# An antibody Fv against a HicA-related toxin-antitoxin protein

The target, a HicA-related toxin-antitoxin protein from Hyphomicrobiales: MPLPGEDAGAPVPMSSKRLEKMRTNPRNDWTIEDIVKVCRDLGMNCHRPSSGSHYTVSSGFLVGALTVPYKRPIKPVYIRQLVSLADAHVRASSGGAGE

The starting Fv, numbered sequentially along each chain: VH: EVQLQQSGAELVKPGASVKLSCKASGYTFTRTYMHWVKQRPGRGLEWIGRILPLNGNTKYNEKFKSKATLTVDKPSSTAYMQLSSLTSEDSAVYYCARSTYYNPQDIAYWGQGTTLTVSS VL: QAVVTQESALTTSPGETVTLTCRSSTGAIDEADYANWVQEKPDHLFTGLIGGIDNRLPGVPARFSGSLIGNKAALTITGAQTEDEAIYFCALWYDESWVFGGGTKLTVL

Folding the sequences together gives this model.
Amino acid sequence: MPLPGEDAGAPVPMSSKRLEKMRTNPRNDWTIEDIVKVCRDLGMNCHRPSSGSHYTVSSGFLVGALTVPYKRPIKPVYIRQLVSLADAHVRASSGGAGE
Amino acid sequence: EVQLQQSGAELVKPGASVKLSCKASGYTFTRTYMHWVKQRPGRGLEWIGRILPLNGNTKYNEKFKSKATLTVDKPSSTAYMQLSSLTSEDSAVYYCARSTYYNPQDIAYWGQGTTLTVSS
Amino acid sequence: QAVVTQESALTTSPGETVTLTCRSSTGAIDEADYANWVQEKPDHLFTGLIGGIDNRLPGVPARFSGSLIGNKAALTITGAQTEDEAIYFCALWYDESWVFGGGTKLTVL
Repeated sequence: MPLPGEDAGAPVPMSSKRLEKMRTNPRNDWTIEDIVKVCRDLGMNCHRPSSGSHYTVSSGFLVGALTVPYKRPIKPVYIRQLVSLADAHVRASSGGAGE
Repeated sequence: EVQLQQSGAELVKPGASVKLSCKASGYTFTRTYMHWVKQRPGRGLEWIGRILPLNGNTKYNEKFKSKATLTVDKPSSTAYMQLSSLTSEDSAVYYCARSTYYNPQDIAYWGQGTTLTVSS
Repeated sequence: QAVVTQESALTTSPGETVTLTCRSSTGAIDEADYANWVQEKPDHLFTGLIGGIDNRLPGVPARFSGSLIGNKAALTITGAQTEDEAIYFCALWYDESWVFGGGTKLTVL
């Protein structure tokens, strides 16, 4: 029996094939839709601006946020920053169990 | 079956405060968001806010920022919502609801609700 | 502020396919709105059905599906059952807050 507060359907480690492609090729033709899908895969927050030209990416497990202009293609610096933030999110949300 | 057990009905006077509870079981309490939702007859549903039990990170609907305070007790796997300066507008059914483990944006599993009546 | 609009009521029959819709006052609904569908049955029995536009939540019958249709989010019940008579709410993630629609009362006759 799971302990109190444990999920009986214990989750598998979170992963994203799209994130791995971003890691290996940050210069590819990446779009804001690709970023939204990565966030959905990993359980990160991503929200549409009420105004302006950028999206905000964050995690409830971390302090801080990444602001990404949504003009295509997304510049590689933002892709590398997303990969770094996503890696930190996966570590924090899994309790450091590794993946 | 039921993973979220909410505290019983409350009858309170205007001006008082109340603390509603939501006891979780059967999942990893610290790693999923707990949402709170208000329902008044004919008024639909209003999202109050959410809390991540692991670190206490909260987000509130601006309408409820001065009304509601969300907290957790990790050892007992219990989430709390305190409502202050009660008025008749606070009479409602209040729900806790949790996200799924992988998608913090889901409002997936709901408690049975707690009826609050604010009466003079 | 975003206003989320749903049909107030729909009527269907057992075995029929019915589609409920959800519209945002701020524009077309997309993946970042994270549309959720929630069912309310009598005595405040709430069940999450769909998360993130089209993800059927655990334990939800396969007849329920979510999608985008034009500018709207949609909940489709393929082969409605009498037990599907309920109120259905959509919710959109807008500006770091959930905004619920007014709910659709589905009657299955």

All structures and binding effects here are computed predictions, not measurements.

## CDR-H1 and the target's N-terminal loop

Round 1 combines heavy-chain G26M, Y27R and T28E with light-chain E96P. G26 makes no lasting contact, Y27 and T28 graze target E6 and D7, and E96 hydrogen-bonds to target H47. What does this do to predicted binding?

It impairs it severely, and the complex cannot be modelled reliably. Glutamate near an acidic loop and proline in place of a hydrogen-bonding residue are both plausible causes.

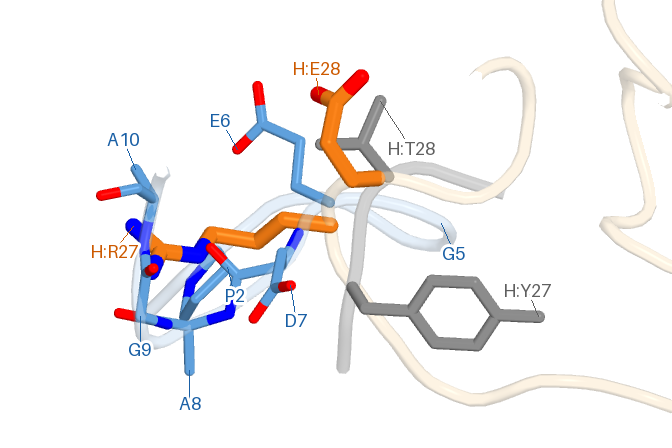
Heavy-chain T28E and Y27R, overlaid on the earlier pose near target E6 and D7, with old side chains gray, new ones orange and target residues blue. In every panel, a dashed line is a polar contact in that particular model; the text counts only contacts that most of the models share.

Round 2 tries heavy-chain T28K, Y33R and Y102I with light-chain Y34I. T28 grazes target D7, Y33 bonds to target G60's backbone, Y102 engages target P11, V12, M14 and G43, and Y34 skims target R40 and C46. Would predicted binding differ from that of the parent sequence, the best so far?

Yes, it is far weaker, with no dependable placement. Removing three tyrosines probably costs too much contact surface.

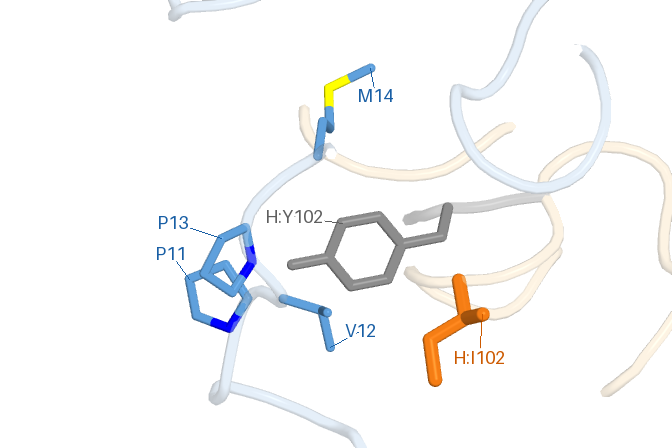
Heavy-chain Y102I near target P11, V12 and M14.

Round 3 joins heavy-chain G26S, Y27F and T28H with light-chain W93S. G26 is free of the target, Y27 and T28 graze target E6 and D7, and W93 brushes target C46 and H47. Is this variant a predicted improvement?

Yes, and it becomes the parent sequence. F27 rests against target A8, while H28 bonds to target D7's backbone and meets target P11. S26 and S93 make no lasting contact, but the Fv repositions and light-chain Y34 bonds to target C46's backbone. A closer fit at both sites may explain the gain.

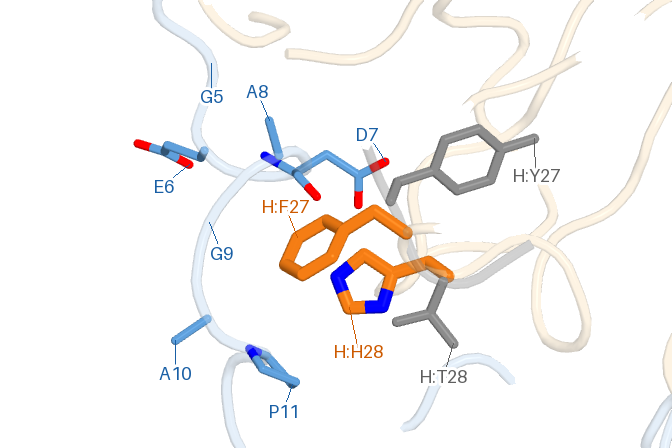
Heavy-chain T28H and Y27F near target D7, A8 and P11.

Round 4 introduces heavy-chain R98A and Y109F, both at positions without stable contacts, plus light-chain D30Y and Y34K. D30 forms a salt bridge with target R48, and Y34 engages target R40 and C46. How does predicted binding respond?

It is essentially unchanged, so the parent sequence stays. In an adjusted pose, Y30 lies against target R48, while K34 keeps the target C46 bond and adds one to target N45. These contacts may offset those lost.

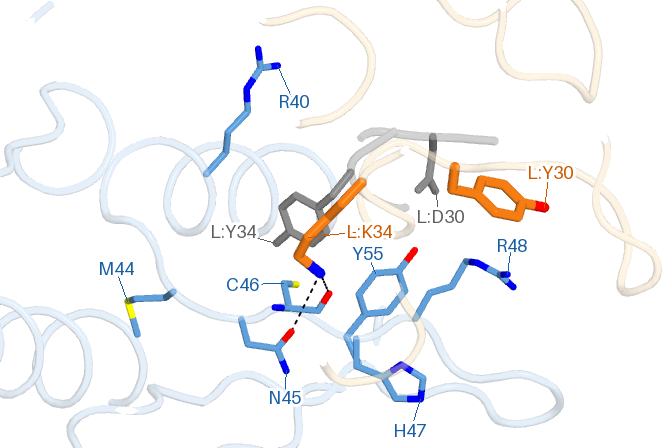
Light-chain Y34K and D30Y near target N45, C46 and R48.

Round 5 makes only heavy-chain F27L, where phenylalanine rests against target A8. Would the Fv be expected to bind any differently?

Yes, more weakly. L27 loses that contact and merely brushes target E6, suggesting that the larger, flat ring fits here better.

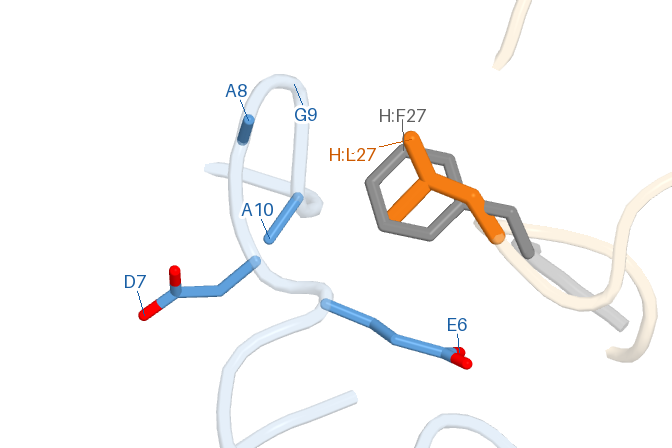
Heavy-chain F27L near target E6 and A8.

Round 6 tests heavy-chain Y109K, at a position with no regular target contact. Does it improve on the parent sequence in the predictions?

Yes, and it is carried forward. K109 makes no lasting contact either, but heavy-chain N103 and Q105 now engage target R40, as light-chain E31 and G52 release it. The effect appears indirect, perhaps through CDR-H3 shape or attraction to the acidic target E6 and D7.

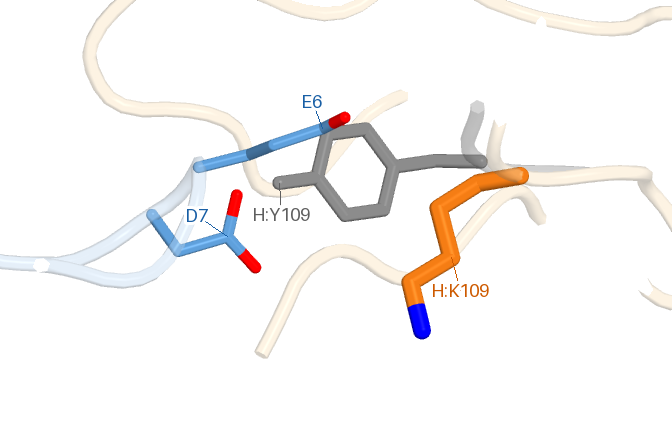
Heavy-chain Y109K with target E6 and D7.

## The light chain and target R40 to R48

Round 7 tries light-chain S93N, where serine just reaches target H47. What happens to predicted binding?

It weakens. N93 gains a hydrogen bond to target H47, but heavy-chain Q105 loses its bond to target R40. The new bond may not repay the disturbance elsewhere.

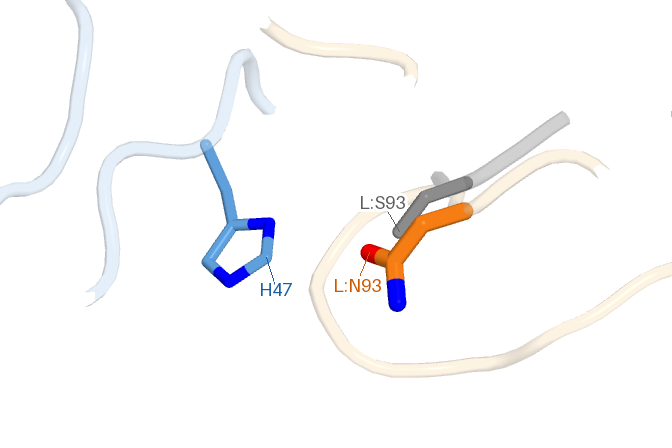
Light-chain S93N beside target H47.

Round 8 combines heavy-chain Y33Q and Y102I with light-chain A32Q and D33W. Y33 grazes target N45 and G60, Y102 engages target P11 and V12, A32 skims target V36 and R48, and D33 pairs with target R48. Would the modelled binding change?

Yes, it is much weaker, and no trustworthy arrangement emerges. Lost aromatic rings, a lost salt bridge and crowding in CDR-L1 could all contribute.

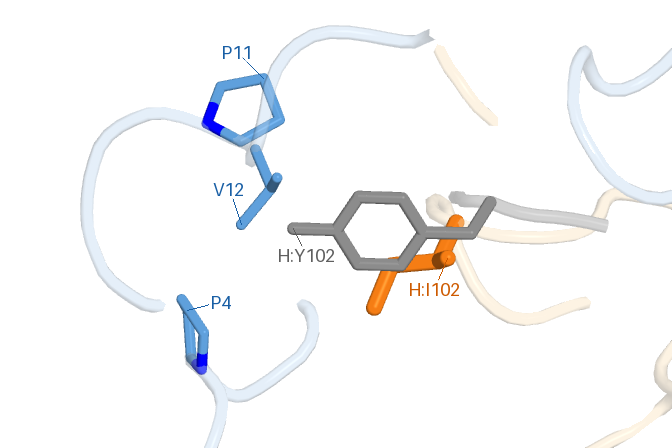
Heavy-chain Y102I, overlaid on the earlier pose near target P11 and V12.

Round 9 brings heavy-chain F27R and T100H with light-chain Y34L and E96T. F27 contacts target G9, T100 grazes target E6, Y34 engages target R40 and C46, and E96 meets target N45 and H47. Is the variant predicted to be better?

No, it is a large step backward, with its position on the target uncertain. Leucine cannot supply tyrosine's side-chain hydrogen bond, though any of the replacements could be responsible.

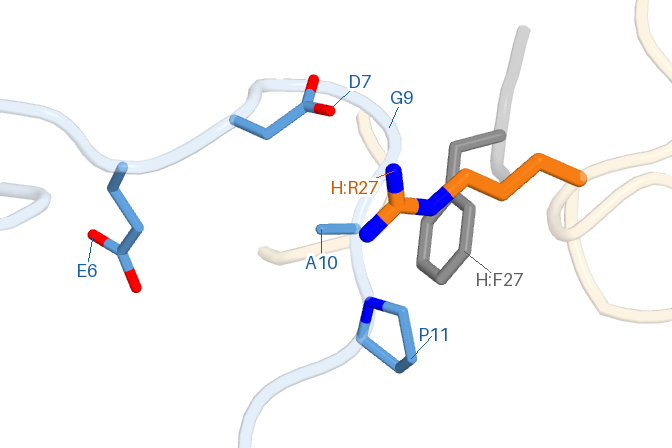
Heavy-chain F27R near target E6, D7 and G9.

Round 10 makes heavy-chain L52V and T100H with light-chain Y34W and D95I. L52 lies against target G60 and F61, Y34 engages target R40 and C46, and T100 and D95 brush target E6 and H47 respectively. What is the predicted effect on binding?

It is badly impaired, again without a reliable complex. Tryptophan may be too bulky at light-chain 34, but T100H, shared with round 9, is also suspect.

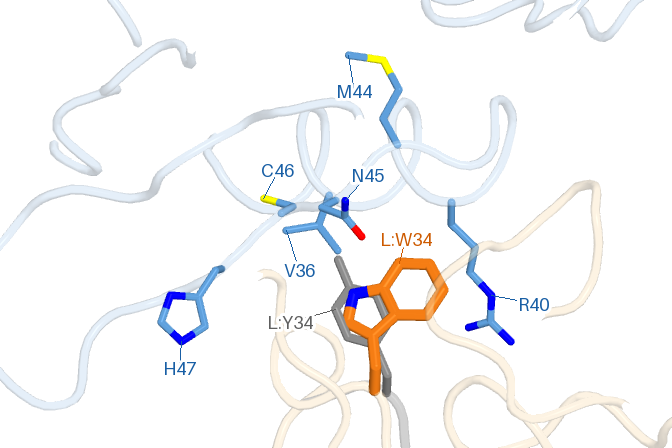
Light-chain Y34W near target R40, N45 and C46.

Round 11 combines heavy-chain H28Y, L54H and N57L with light-chain Y34K. H28 engages target E6 and P11, L54 contacts target F61, N57 grazes target G60, and Y34 engages target R40 and C46. Would this variant be expected to bind differently?

Yes, far more weakly. Y28 meets target G9 and P11 without histidine's hydrogen bond, H54 keeps target F61, and L57 makes only glancing contacts. K34 bonds as in round 4, where it was tolerated. The loss may instead reflect heavy-chain N103 and Q105 letting go of target R40.

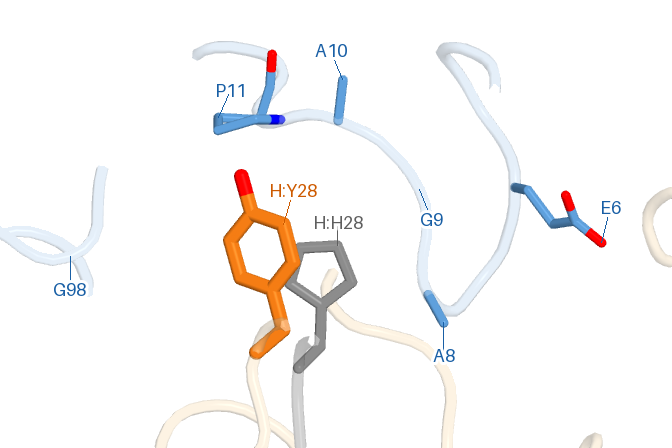
Heavy-chain H28Y near target E6, G9 and P11.

Round 12 isolates light-chain D30G, at the aspartate paired with target R48. Is this a predicted improvement?

No, it is on par, and the parent sequence stays. G30 hardly reaches target R48, so that salt bridge seems dispensable, perhaps because light-chain D33 pairs with the same arginine.

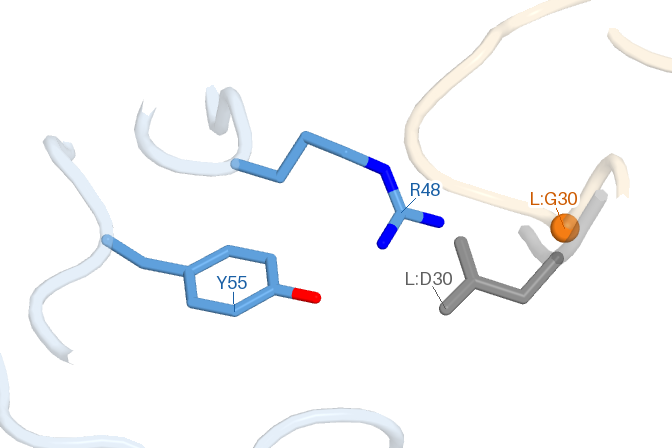
Light-chain D30G near target R48 and Y55.

## CDR-H2, CDR-H3 and the surface around target F61

Round 13 joins heavy-chain H28R and Y102F with light-chain G52A and S93T. H28 engages target E6 and P11, Y102 bonds to target V12's backbone, and G52 and S93 graze target R40 and H47 respectively. How is binding predicted to fare?

It is impaired. R28 lies against target D7, F102 moves to target M14, A52 engages target R40, and T93 has no lasting contact. Lost hydrogen bonds at heavy-chain 28, 102 and 105 may outweigh the new contacts.

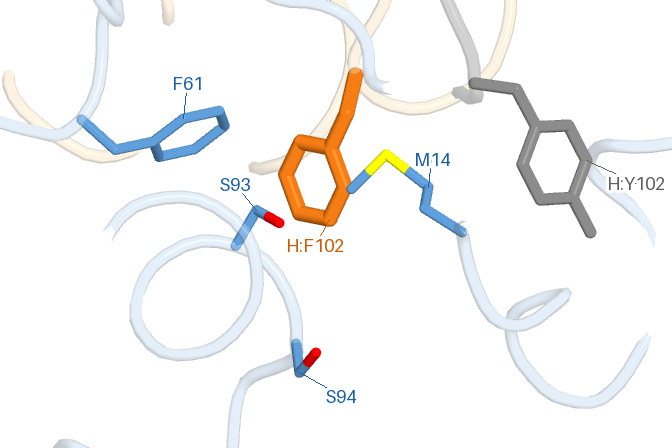
Heavy-chain Y102F near target M14 and F61, with the old binder overlaid on the new pose.

Round 14 tries heavy-chain L52T, L54Q and R98N with light-chain Y34I. Both leucines contact target F61, L52 also meets target G60, R98 pairs with target E6, and Y34 engages target R40 and C46. Would predicted binding be any different?

Yes, it is weaker. The Fv settles differently, with T52 and Q54 bonding to the backbones of target G60 and A92. N98 and I34 lose their contacts, which probably costs more than CDR-H2 gains.

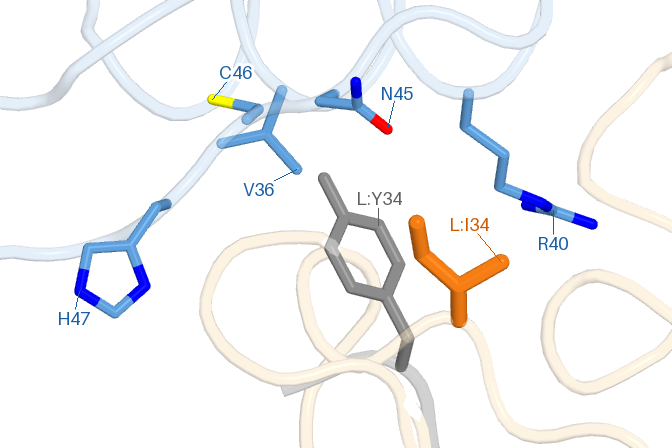
Light-chain Y34I near target R40 and C46.

Round 15 makes heavy-chain S26E, T30G and K109T with light-chain G52E. S26 brushes target E6 and D7, G52 brushes target R40, and the other two have no stable contacts. Does the variant beat the parent sequence in the predictions?

No, it falls far behind. None of the new heavy-chain residues holds the target. E52 forms a salt bridge with target R40, apparently displacing heavy-chain N103 and Q105. Added negative charge near the target's acidic loop may also hurt.

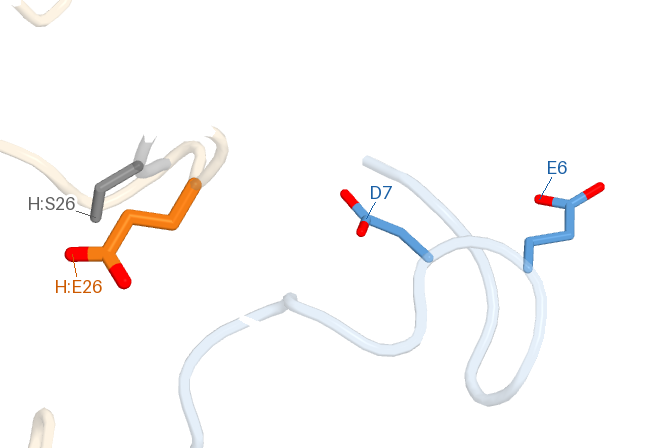
Heavy-chain S26E near target E6 and D7.

Round 16 combines heavy-chain L52I, L54Q and Y101I with light-chain D30K. The leucines contact target F61, L52 also meets target G60, Y101 rests against target P11, and D30 pairs with target R48. What does this set do to predicted binding?

It enhances it, giving a new parent sequence. As the Fv reorients, I52 keeps leucine's contacts, I101 fits against target M14 and F61, and K30 lies along target R48. Q54 touches target F61 and G96 and bonds to target A92's backbone. Better hydrophobic packing is a likely reason, though no replacement is isolated and L54Q also appeared in the weaker round 14.

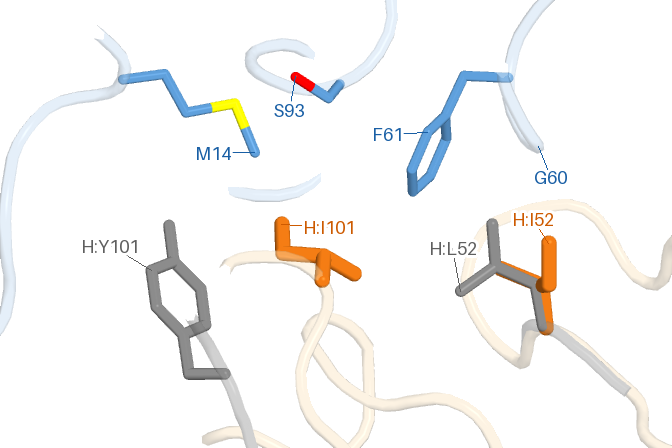
Heavy-chain Y101I and L52I near target M14, G60 and F61, with the old binder overlaid on the new pose.

Round 17 tests heavy-chain H28T, Q54R, I101L and Q105W. H28 covers target P4 to E6, Q54 engages target F61, A92 and G96, I101 meets target M14 and F61, and Q105 hydrogen-bonds to target R40, M44 and N45. Would the expected binding change?

Yes, it is far weaker. In a displaced pose, T28 loses contact, R54 pairs with target E99, and L101 sits against target G60 and F61, which heavy-chain I52 leaves. W105 touches target R40 and G43 without glutamine's hydrogen bonds, probably a costly exchange.

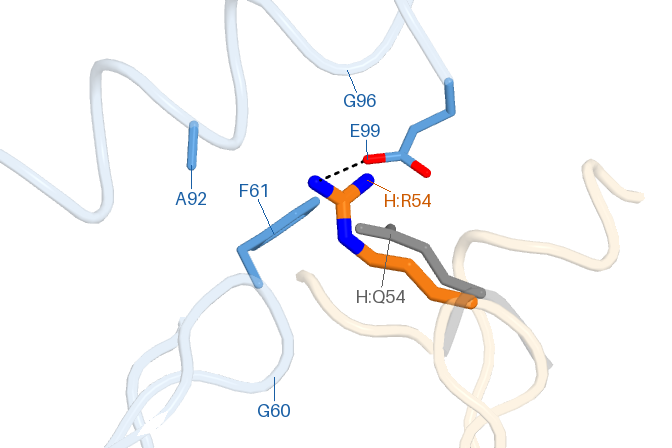
Heavy-chain Q54R near target F61, A92 and E99, with the old binder overlaid on the new pose.

Round 18 combines heavy-chain N55G, I101V and Y102R with light-chain Y34F. N55 bonds to target G60's backbone, I101 meets target M14 and F61, Y102 meets target E6 and M14, and Y34 engages target R40, C46 and H47. Is this a predicted improvement?

No, it is a large step backward. The Fv moves, G55 loses contact, and V101 and R102 turn to target D7 and V12 respectively. F34 stays against target R40 and C46 but lacks the hydroxyl for a backbone bond. Loosening both this site and the target F61 patch probably explains the decline.

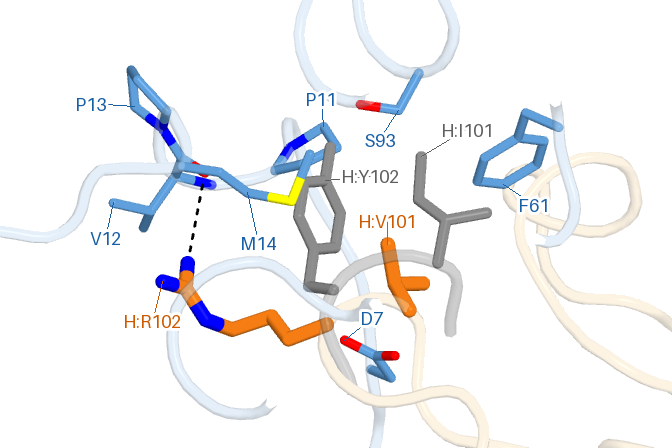
Heavy-chain Y102R and I101V near target D7, V12 and M14.

## What this target wants

The best design comes from round 16 and retains the replacements of rounds 3 and 6. Its interface is modelled with confidence, and its predicted binding is far better than at the start.

Its sequence: VH: EVQLQQSGAELVKPGASVKLSCKASSFHFTRTYMHWVKQRPGRGLEWIGRIIPQNGNTKYNEKFKSKATLTVDKPSSTAYMQLSSLTSEDSAVYYCARSTIYNPQDIAKWGQGTTLTVSS VL: QAVVTQESALTTSPGETVTLTCRSSTGAIKEADYANWVQEKPDHLFTGLIGGIDNRLPGVPARFSGSLIGNKAALTITGAQTEDEAIYFCALSYDESWVFGGGTKLTVL

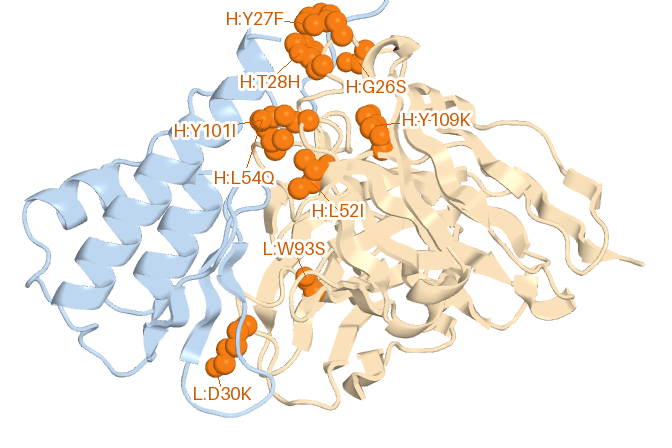
The final complex, with the target pale blue, the binder pale orange and side chains that differ from the start as orange spheres.

Around target M14, G60 and F61, the predictions favor hydrophobic heavy-chain I52 and I101 and aromatic Y102, bordered by Q54, N55 and N57, whose amides can bond to target backbone. Along target R40 to R48, they favor hydrogen bonding from heavy-chain Q105 and light-chain Y34 and E96, with acidic heavy-chain D106 and light-chain D33 meeting the arginines. Light-chain 30 is permissive.

The target's acidic N-terminal loop suits heavy-chain H28, R31 and R98, with F27 and K109 favored despite lacking firm final contacts. Many of these preferences are inferred from grouped replacements.

The predictions discourage acidic residues at heavy-chain 26 and 28, leucine at heavy-chain 27, replacing heavy-chain Y102, and losing the hydrogen bond at light-chain 34. They also disfavor new contacts that come at the expense of heavy-chain Q105's hold on target R40.